# Minibinder variants against bleomycin resistance protein

The surface this minibinder covered on bleomycin resistance protein was the exposed edge of a β-sheet, together with the adjoining loop and a patch of aromatic and polar side chains on the sheet's face. All structures and binding outcomes here were computed, and none was checked by experiment.

Target sequence: MTVAFTPPVPILRVYDLDAARAFYLDYLGCTLDWEHRTGEQGPRYLQVSRGALVLHLSQHHGDGTPGTTVYVETRGVKDLHAELTAKDHPFLNPGLEHDEIGTCLTLVDPFGNHLRFNQP

Starting binder, 93 residues: NNFKRYVLNVASIPASLERLLPPAARRLGPALRVAFDNDAGTITLEIDEGSPYVADVETDEKYNHVKIYRVDGDRPTLVEEFIFRRRPPGAAQ

In silico complex, binder last:
């Protein structure tokens, strides 16, 4: 049997579940696939997705690193920018940047995680 | 022994969910059984009625909400909680 990998799923640290839902579900338009916790006071762990973009959001101590960046090769980045701009979200400052690498939209969630959507 | 059965419609059964549920079930010992049926798009949960564990399963339009409690005397204590997405009837044409 040969080792086979699937695309990795980033685990991002979140500290406030309501803020995480507002950013990933309401703003970024992801769907909640599943959620788990052990015990009433246990940290939550979620999978969210939008198309092929799959992320885990974790309240667990030790998951993630502050300032983590997730690079996402993207088609339609200008359409994504227009979609997000229309949502009138006061905590976000997205802009399109153009250089030799591509057209890039960088989002920063409420916890300092960076999502870099780049259309080469 | 007698098991109370819950058959839950799911949108898909991702590998991460298949890996998550059995380890959580294992903490309850033989009191909880979990089976996946990808062809039917279902997860079956069975709770041993003779155990101290009780499931509270609620479904809404989009999600299955599963809470498993341990009942010691008067006050149930939450042990495990899962929320996973449903497949609406008639979807996936």
């Amino acid at each position: 049997m040969t080792v086979a990998f699937t695309p990795p799923v980033p685990i991002l640290r979140v500290y406030d579940l309501d803020a995480a839902r507002a950013f990933y579900l309401d703003y970024l338009g992801c769907t909640l696939d599943w959620e788990h916790r052990t015990g009433e006071q246990g940290p939550r762990y979620l999978q969210v997705s939008r198309g092929a973009l799959v992320l885990h959001l974790s309240q667990h101590h030790g998951d993630g690193t502050p300032g983590t960046t997730v690079y996402v090769e993207t088609r339609g980045v200008k359409d994504l920018h227009a979609e997000l701009t229309a949502k009138d979200h006061p905590f976000l400052n997205p802009g399109l940047e153009h250089d030799e690498i591509g057209t890039c939209l960088t989002l920063v969630d409420p916890f300092g995680n960076h999502l870099r959507f780049n259309q080469p | 022994n007698n098991f109370k059965r819950y058959v839950l419609n799911v949108a898909s059964i991702p590998a991460s969910l298949e890996r998550l549920l059995p380890p959580a079930a294992r903490r309850l010992g033989p009191a909880l059984r979990v089976a996946f049926d990808n062809d039917a798009g279902t997860i079956t949960l069975e709770i041993d009625e003779g155990s101290p564990y009780v499931a509270d399963v609620e479904t809404d339009e989009k999600y299955n909400h599963v809470k498993i409690y341990r009942v010691d005397g008067d006050r149930p204590t939450l042990v495990e909680e899962f929320i996973f997405r449903r497949r609406p009837p008639g979807a996936a044409q």

Binder strand 6 ran along the target's edge, with V79, E81, I83 and R85 forming backbone hydrogen bonds to target G39, R37, E35 and D33, respectively. Binder helix 1 lay over target W34 and H36. Each round mutated the baseline, meaning the best design up to that point, and was ranked against it.

## Round 1: A24F+E80D+F84I+R85V

In the binder, A24 grazed target H36, E80 hydrogen-bonded to H36 and T38, F84 rested on W34, and R85 lay against T31. Should these mutations be adopted, the prediction ran, the target would be held about equally tightly. The baseline stayed.

D80 kept both hydrogen bonds and V85 kept the backbone pairing, while F24 found no lasting contact and I84 only brushed the target. Binder R27 and Y63 lost their hydrogen bonds to the target. The interface seemed tolerant of these changes, although gains and losses could have cancelled.

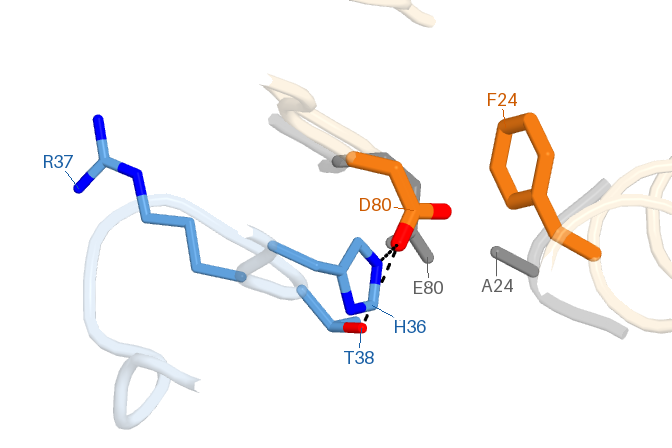
E80D and A24F, with old side chains in gray, new ones in orange, and target H36, R37 and T38 in blue. The close-ups each come from a single predicted structure, whose polar contacts are dashed; the text goes by what most predictions agree on, which may be fewer bonds.

## Round 2: L20E+Y63R+F82Y+F84K

Binder L20, F82 and F84 together covered target W34 and H36, and Y63 hydrogen-bonded to the backbone of target L32. This variant was expected to bind far more weakly than the baseline and was dropped.

It could not be placed reliably on the target. Putting charges where nonpolar side chains had covered aromatic rings was a plausible cause, but no single mutation could be blamed.

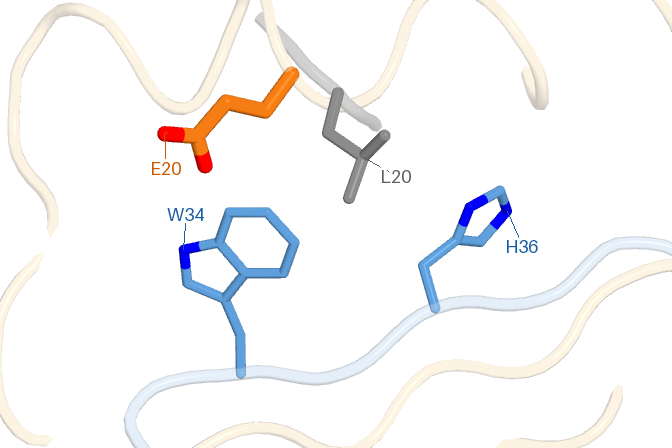
L20E beside target W34 and H36, with the variant superimposed on the earlier design's pose.

## Round 3: R85A

Binder R85 touched target T31 and paired through its backbone with D33. The predicted affinity of the alanine variant came out roughly even with the baseline, so R85 remained.

A85 preserved the backbone bond, while the T31 contact and binder Y63's hydrogen bond to target L32 disappeared. Position 85 apparently contributed mainly through its backbone.

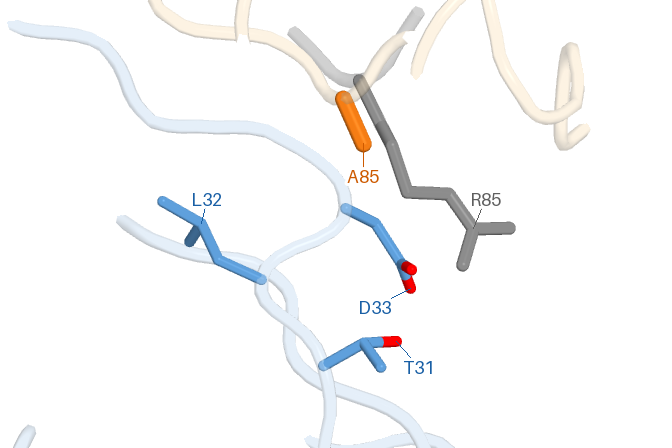
R85A with target T31, L32 and D33.

## Round 4: S16L

S16, on binder helix 1, sat against target W34 and hydrogen-bonded to it and to Q47. In the S16L variant, the binder's modelled hold on the target was stronger, and this became the baseline.

Leucine gave up the hydrogen bonds and nestled against target W34 and H56. A nonpolar residue that favors a helix may have suited this site better than serine, whose hydrogen bonds must compete with water.

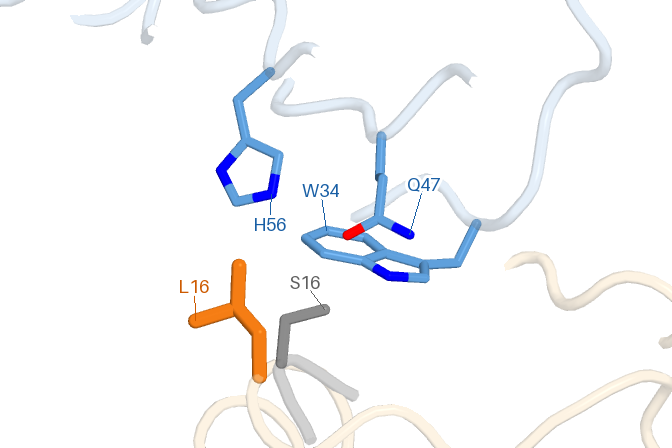
S16L with target W34, Q47 and H56.

## Round 5: L16A

This mutation shortened the binder leucine that lay against target W34 and H56. Were it adopted, the target was predicted to be held about as tightly as before. The baseline kept L16.

A16 made no persistent target contact. Leucine's advantage over serine therefore probably owed less to its bulk than to something shared with alanine, such as helix propensity or the absence of a hydroxyl.

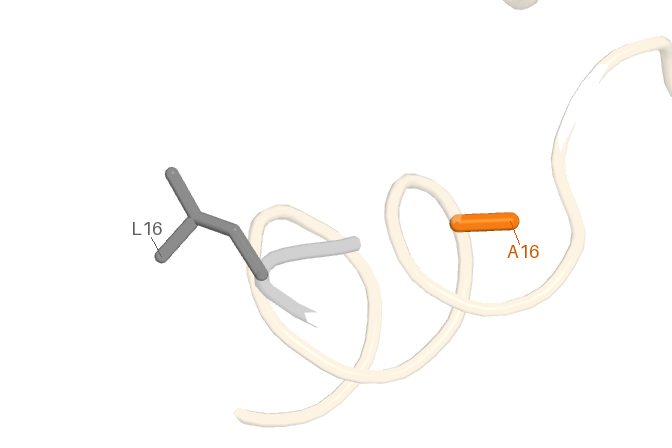
L16A, with the old binder overlaid on the new pose and no target residue near enough to draw.

## Round 6: F82P

F82, in the middle of binder strand 6, leaned on target H36. The proline variant was expected to bind much more weakly than the baseline and was set aside.

No dependable binding pose emerged. Proline removes the aromatic ring, lacks an amide hydrogen and fits poorly within a β-strand, so it may have spoiled both the H36 contact and the pairing on either side.

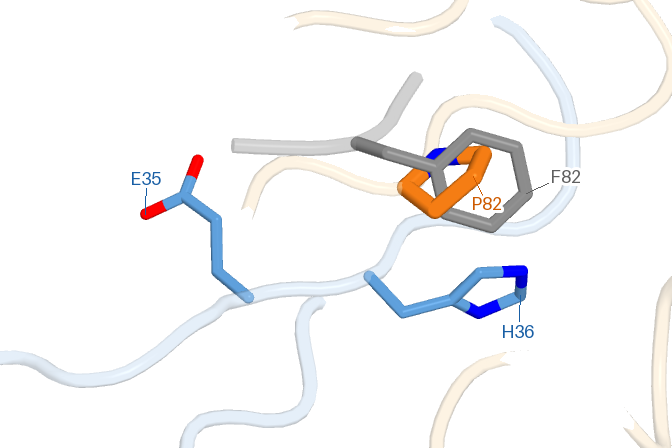
F82P with target E35 and H36.

## Round 7: L16A+L20R+P22R+F84I

Binder L16, L20 and F84 all touched target W34, with L16 also reaching H56 and L20 reaching H36. P22 had no stable target contact. The variant's computed affinity came out ahead, and all four mutations entered the baseline.

R20 stretched across target W34, H36 and Y45 and hydrogen-bonded to H36 and H60. A16 touched W34, I84 skimmed D33 and W34, and R22 made no lasting contact. Arginine can lay its long chain over aromatic rings while its tip reaches polar partners, which made R20 a plausible contributor, though its effect was not isolated.

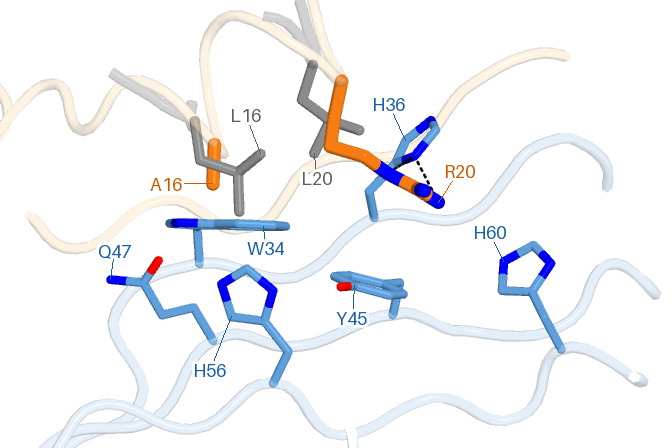
L20R and L16A with target W34, H36, Y45, Q47, H56 and H60.

## Round 8: E81K

Binder E81 met target R37 through both a backbone hydrogen bond and a salt bridge. With lysine there, the binder's predicted hold was weaker, so glutamate stayed.

The backbone bond survived, but K81 placed a positive charge beside R37, and binder R20 lost its hydrogen bond to target H60. Exchanging attraction for repulsion was the likeliest explanation.

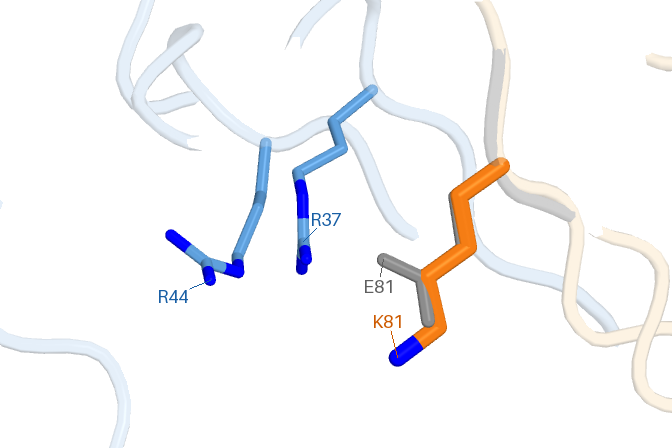
E81K with target R37 and R44.

## Round 9: P14K+A24K+E80W+I83G

Binder P14 lightly touched target W34 and Q47, and A24 grazed H36. E80 hydrogen-bonded to target H36 and T38, and I83 paired with E35. Should this set be adopted, the model indicated, the target would be held far more weakly. It was not kept.

The binder moved to a different pose, with K14 on target F91, K24 forming a salt bridge to E97, G83 bonded to N93, and W80 brushing L96, E97 and H98. Losing E80's hydrogen bonds and putting flexible glycine into the pairing strand may have undermined the original site.

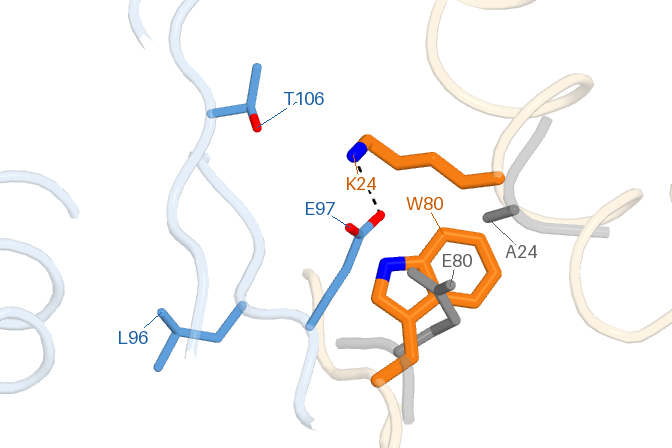
E80W and A24K with target L96, E97 and T106, the old binder overlaid on the new pose.

## Round 10: P76R

P76 sat in a binder loop without regular target contact. The arginine variant was expected to bind about as tightly as the baseline, which was retained.

R76 also failed to engage the target, suggesting that this side chain had little bearing on the interface.

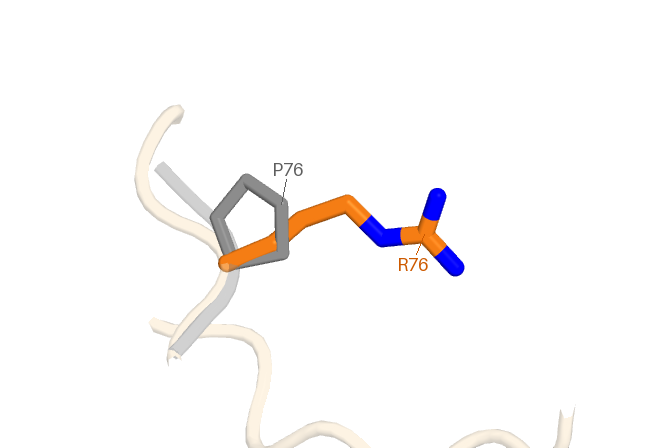
P76R, with no target residue within drawing distance.

## Round 11: D39E

Binder D39, another loop residue, had no lasting partner on the target. The modelled affinity of D39E came out about level with the baseline, and D39 stayed.

Glutamate kept the charge and added a little reach but gained no contact, consistent with a position outside the interface.

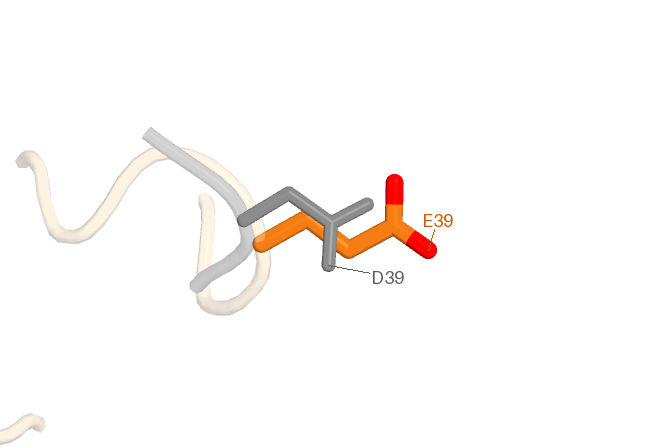
D39E, with no target residue close enough to show.

## Round 12: R20K

Binder R20 covered target W34, H36 and Y45 and hydrogen-bonded to H36 and H60. In the lysine variant, the predicted hold was essentially unchanged, and the baseline kept arginine.

K20 lay on the same rings without either hydrogen bond. Those bonds therefore seemed dispensable, and whatever position 20 contributed more likely came from the length or positive charge common to both residues.

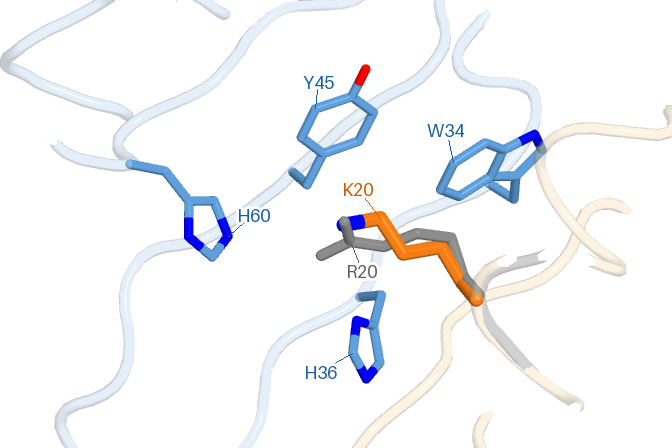
R20K with target W34, H36, Y45 and H60.

## Round 13: R20Y+Y63V+F82T+R85N

Binder R20 spanned the target's aromatic patch, Y63 met L32, F82 rested on H36, and R85 touched T31 and D33. With these mutations adopted, the target was predicted to be held far more weakly, so the baseline stood.

The variant had no trustworthy pose from which to read contacts. As in rounds 2 and 6, F82 had been replaced, which made it a suspect, but the other mutations could also have contributed.

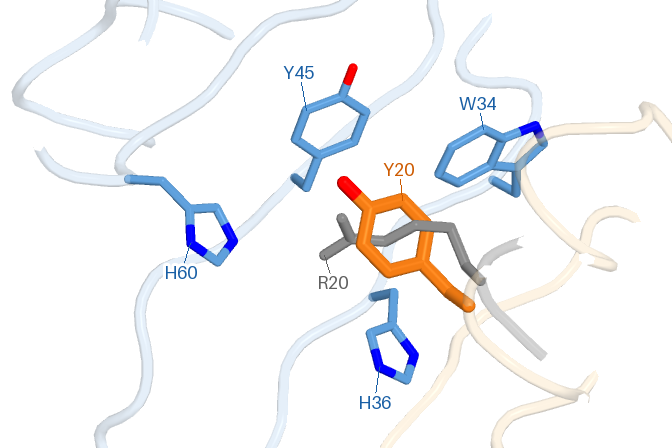
R20Y with target W34, H36, Y45 and H60.

## Round 14: A24R+E81I+F82L+I83L

Binder E81, F82 and I83 contacted target R37, H36 and E35, respectively, while A24 just reached H36. The variant was expected to bind far less tightly than the baseline and was discarded.

The pose shifted, none of the new residues held a target contact, and binder R20 and R27 lost their hydrogen bonds to target H36 and T38. Hydrophobicity alone was apparently insufficient along this strand, where side-chain shape and charge probably mattered too.

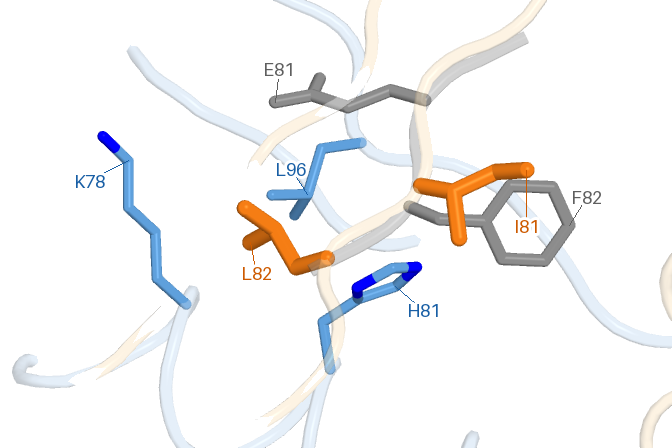
E81I and F82L with target K78, H81 and L96, the old binder superimposed on the new pose.

## Round 15: Y63I+V79H+I84K+R85N

Binder Y63, V79 and R85 hydrogen-bonded to the target backbone at L32, G39 and D33, and I84 skimmed D33 and W34. The variant's computed affinity came out far behind, leaving the baseline in place.

H79 and N85 kept the backbone pairing, N85 added a bond to target L32, and K84 and P14 pressed on W34. I63 lost contact, and R20 lost its bond to target H36. These changes did not readily explain so large a drop. Lysine at 84, also present in round 2, or reduced strand propensity might have been responsible.

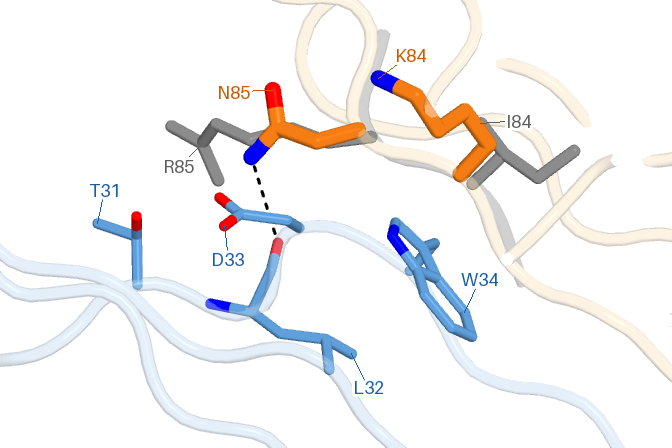
R85N and I84K with target T31, L32, D33 and W34.

## Round 16: R20L+E81D+I83R+R85H

Binder R20 lay over the aromatic patch, while E81, I83 and R85 paired with target R37, E35 and D33. In this variant the modelled hold was much weaker, and nothing was carried forward.

The strand pairing persisted, and D81 kept the salt bridge to target R37. L20 still covered W34 and H36 but lost Y45 and the hydrogen bonds. R83 gained a salt bridge to target E35 while approaching the like charge of target R21. That repulsion and the shorter reach at position 20 were possible causes that could not be separated from the other changes.

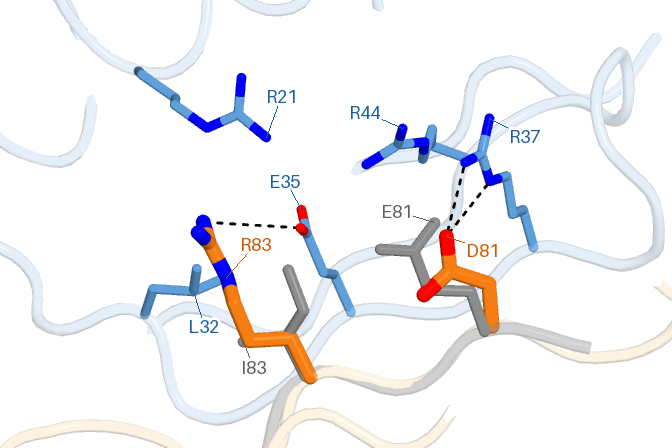
I83R and E81D with target R21, L32, E35, R37 and R44.

## Round 17: P23G

P23, in binder helix 1, had no sustained contact with the target. Should P23G be adopted, the prediction was that the target would be held more tightly. It became the baseline.

G23 made no steady contact either, but binder P14 settled onto target W34 and Q47, while R20 lost its bond to H60. Replacing a rigid proline may have let the helix adjust, although the contacts gave no firm explanation.

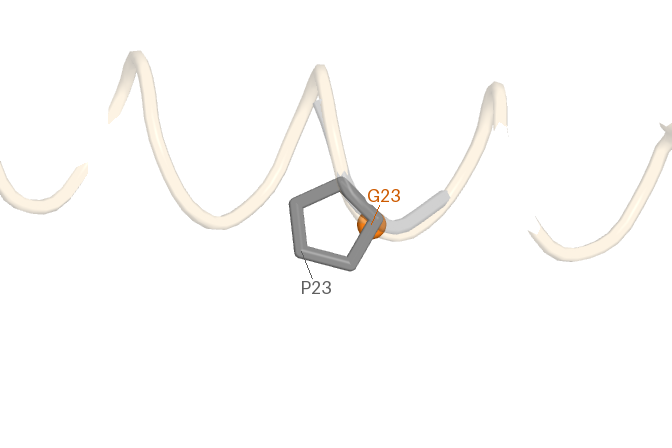
P23G, with no target residue near enough to appear.

## The resulting design: S16A+L20R+P22R+P23G+F84I

The round 17 variant was the best overall. It ranked far above the start in predicted binding, and its interface was modelled with confidence.

Final sequence: NNFKRYVLNVASIPAALERRLRGAARRLGPALRVAFDNDAGTITLEIDEGSPYVADVETDEKYNHVKIYRVDGDRPTLVEEFIIRRRPPGAAQ

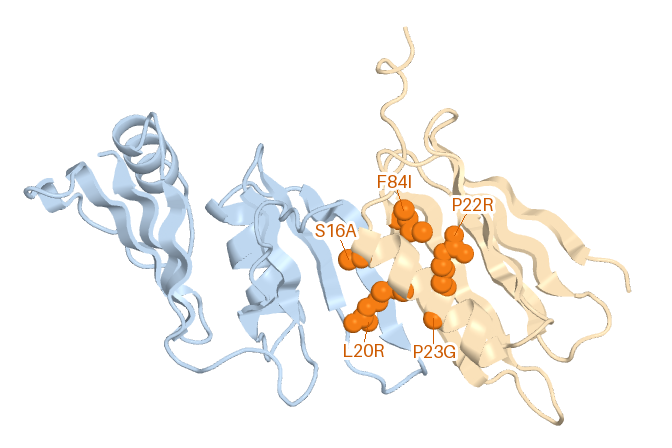
The whole final complex, with the target in pale blue, the binder in pale orange, and side chains that differ from the start as orange spheres.

## What this target wanted from a binder

The predictions favored a binder strand paired with the target's edge through the backbones of positions 79, 81, 83 and 85. Along it, they favored an acidic residue at 80 for target H36 and T38, glutamate at 81 facing R37 and R44, and phenylalanine at 82 against H36. Isoleucine at 83 also seemed preferred, though it was only replaced in combinations. Position 85 needed no more than alanine.

Over target W34, H36 and Y45, they favored a helix carrying alanine or leucine at 16 and a long, positively charged side chain at 20, with glycine preferred to proline at 23. Binder P14 and L17 added cover on W34, though L17 was never varied.

The clearest things to avoid were proline at 82 and lysine at 81. On the less direct evidence of combined mutations, the predictions also disfavored other replacements of F82 or I83, glutamate at 20 and lysine at 84.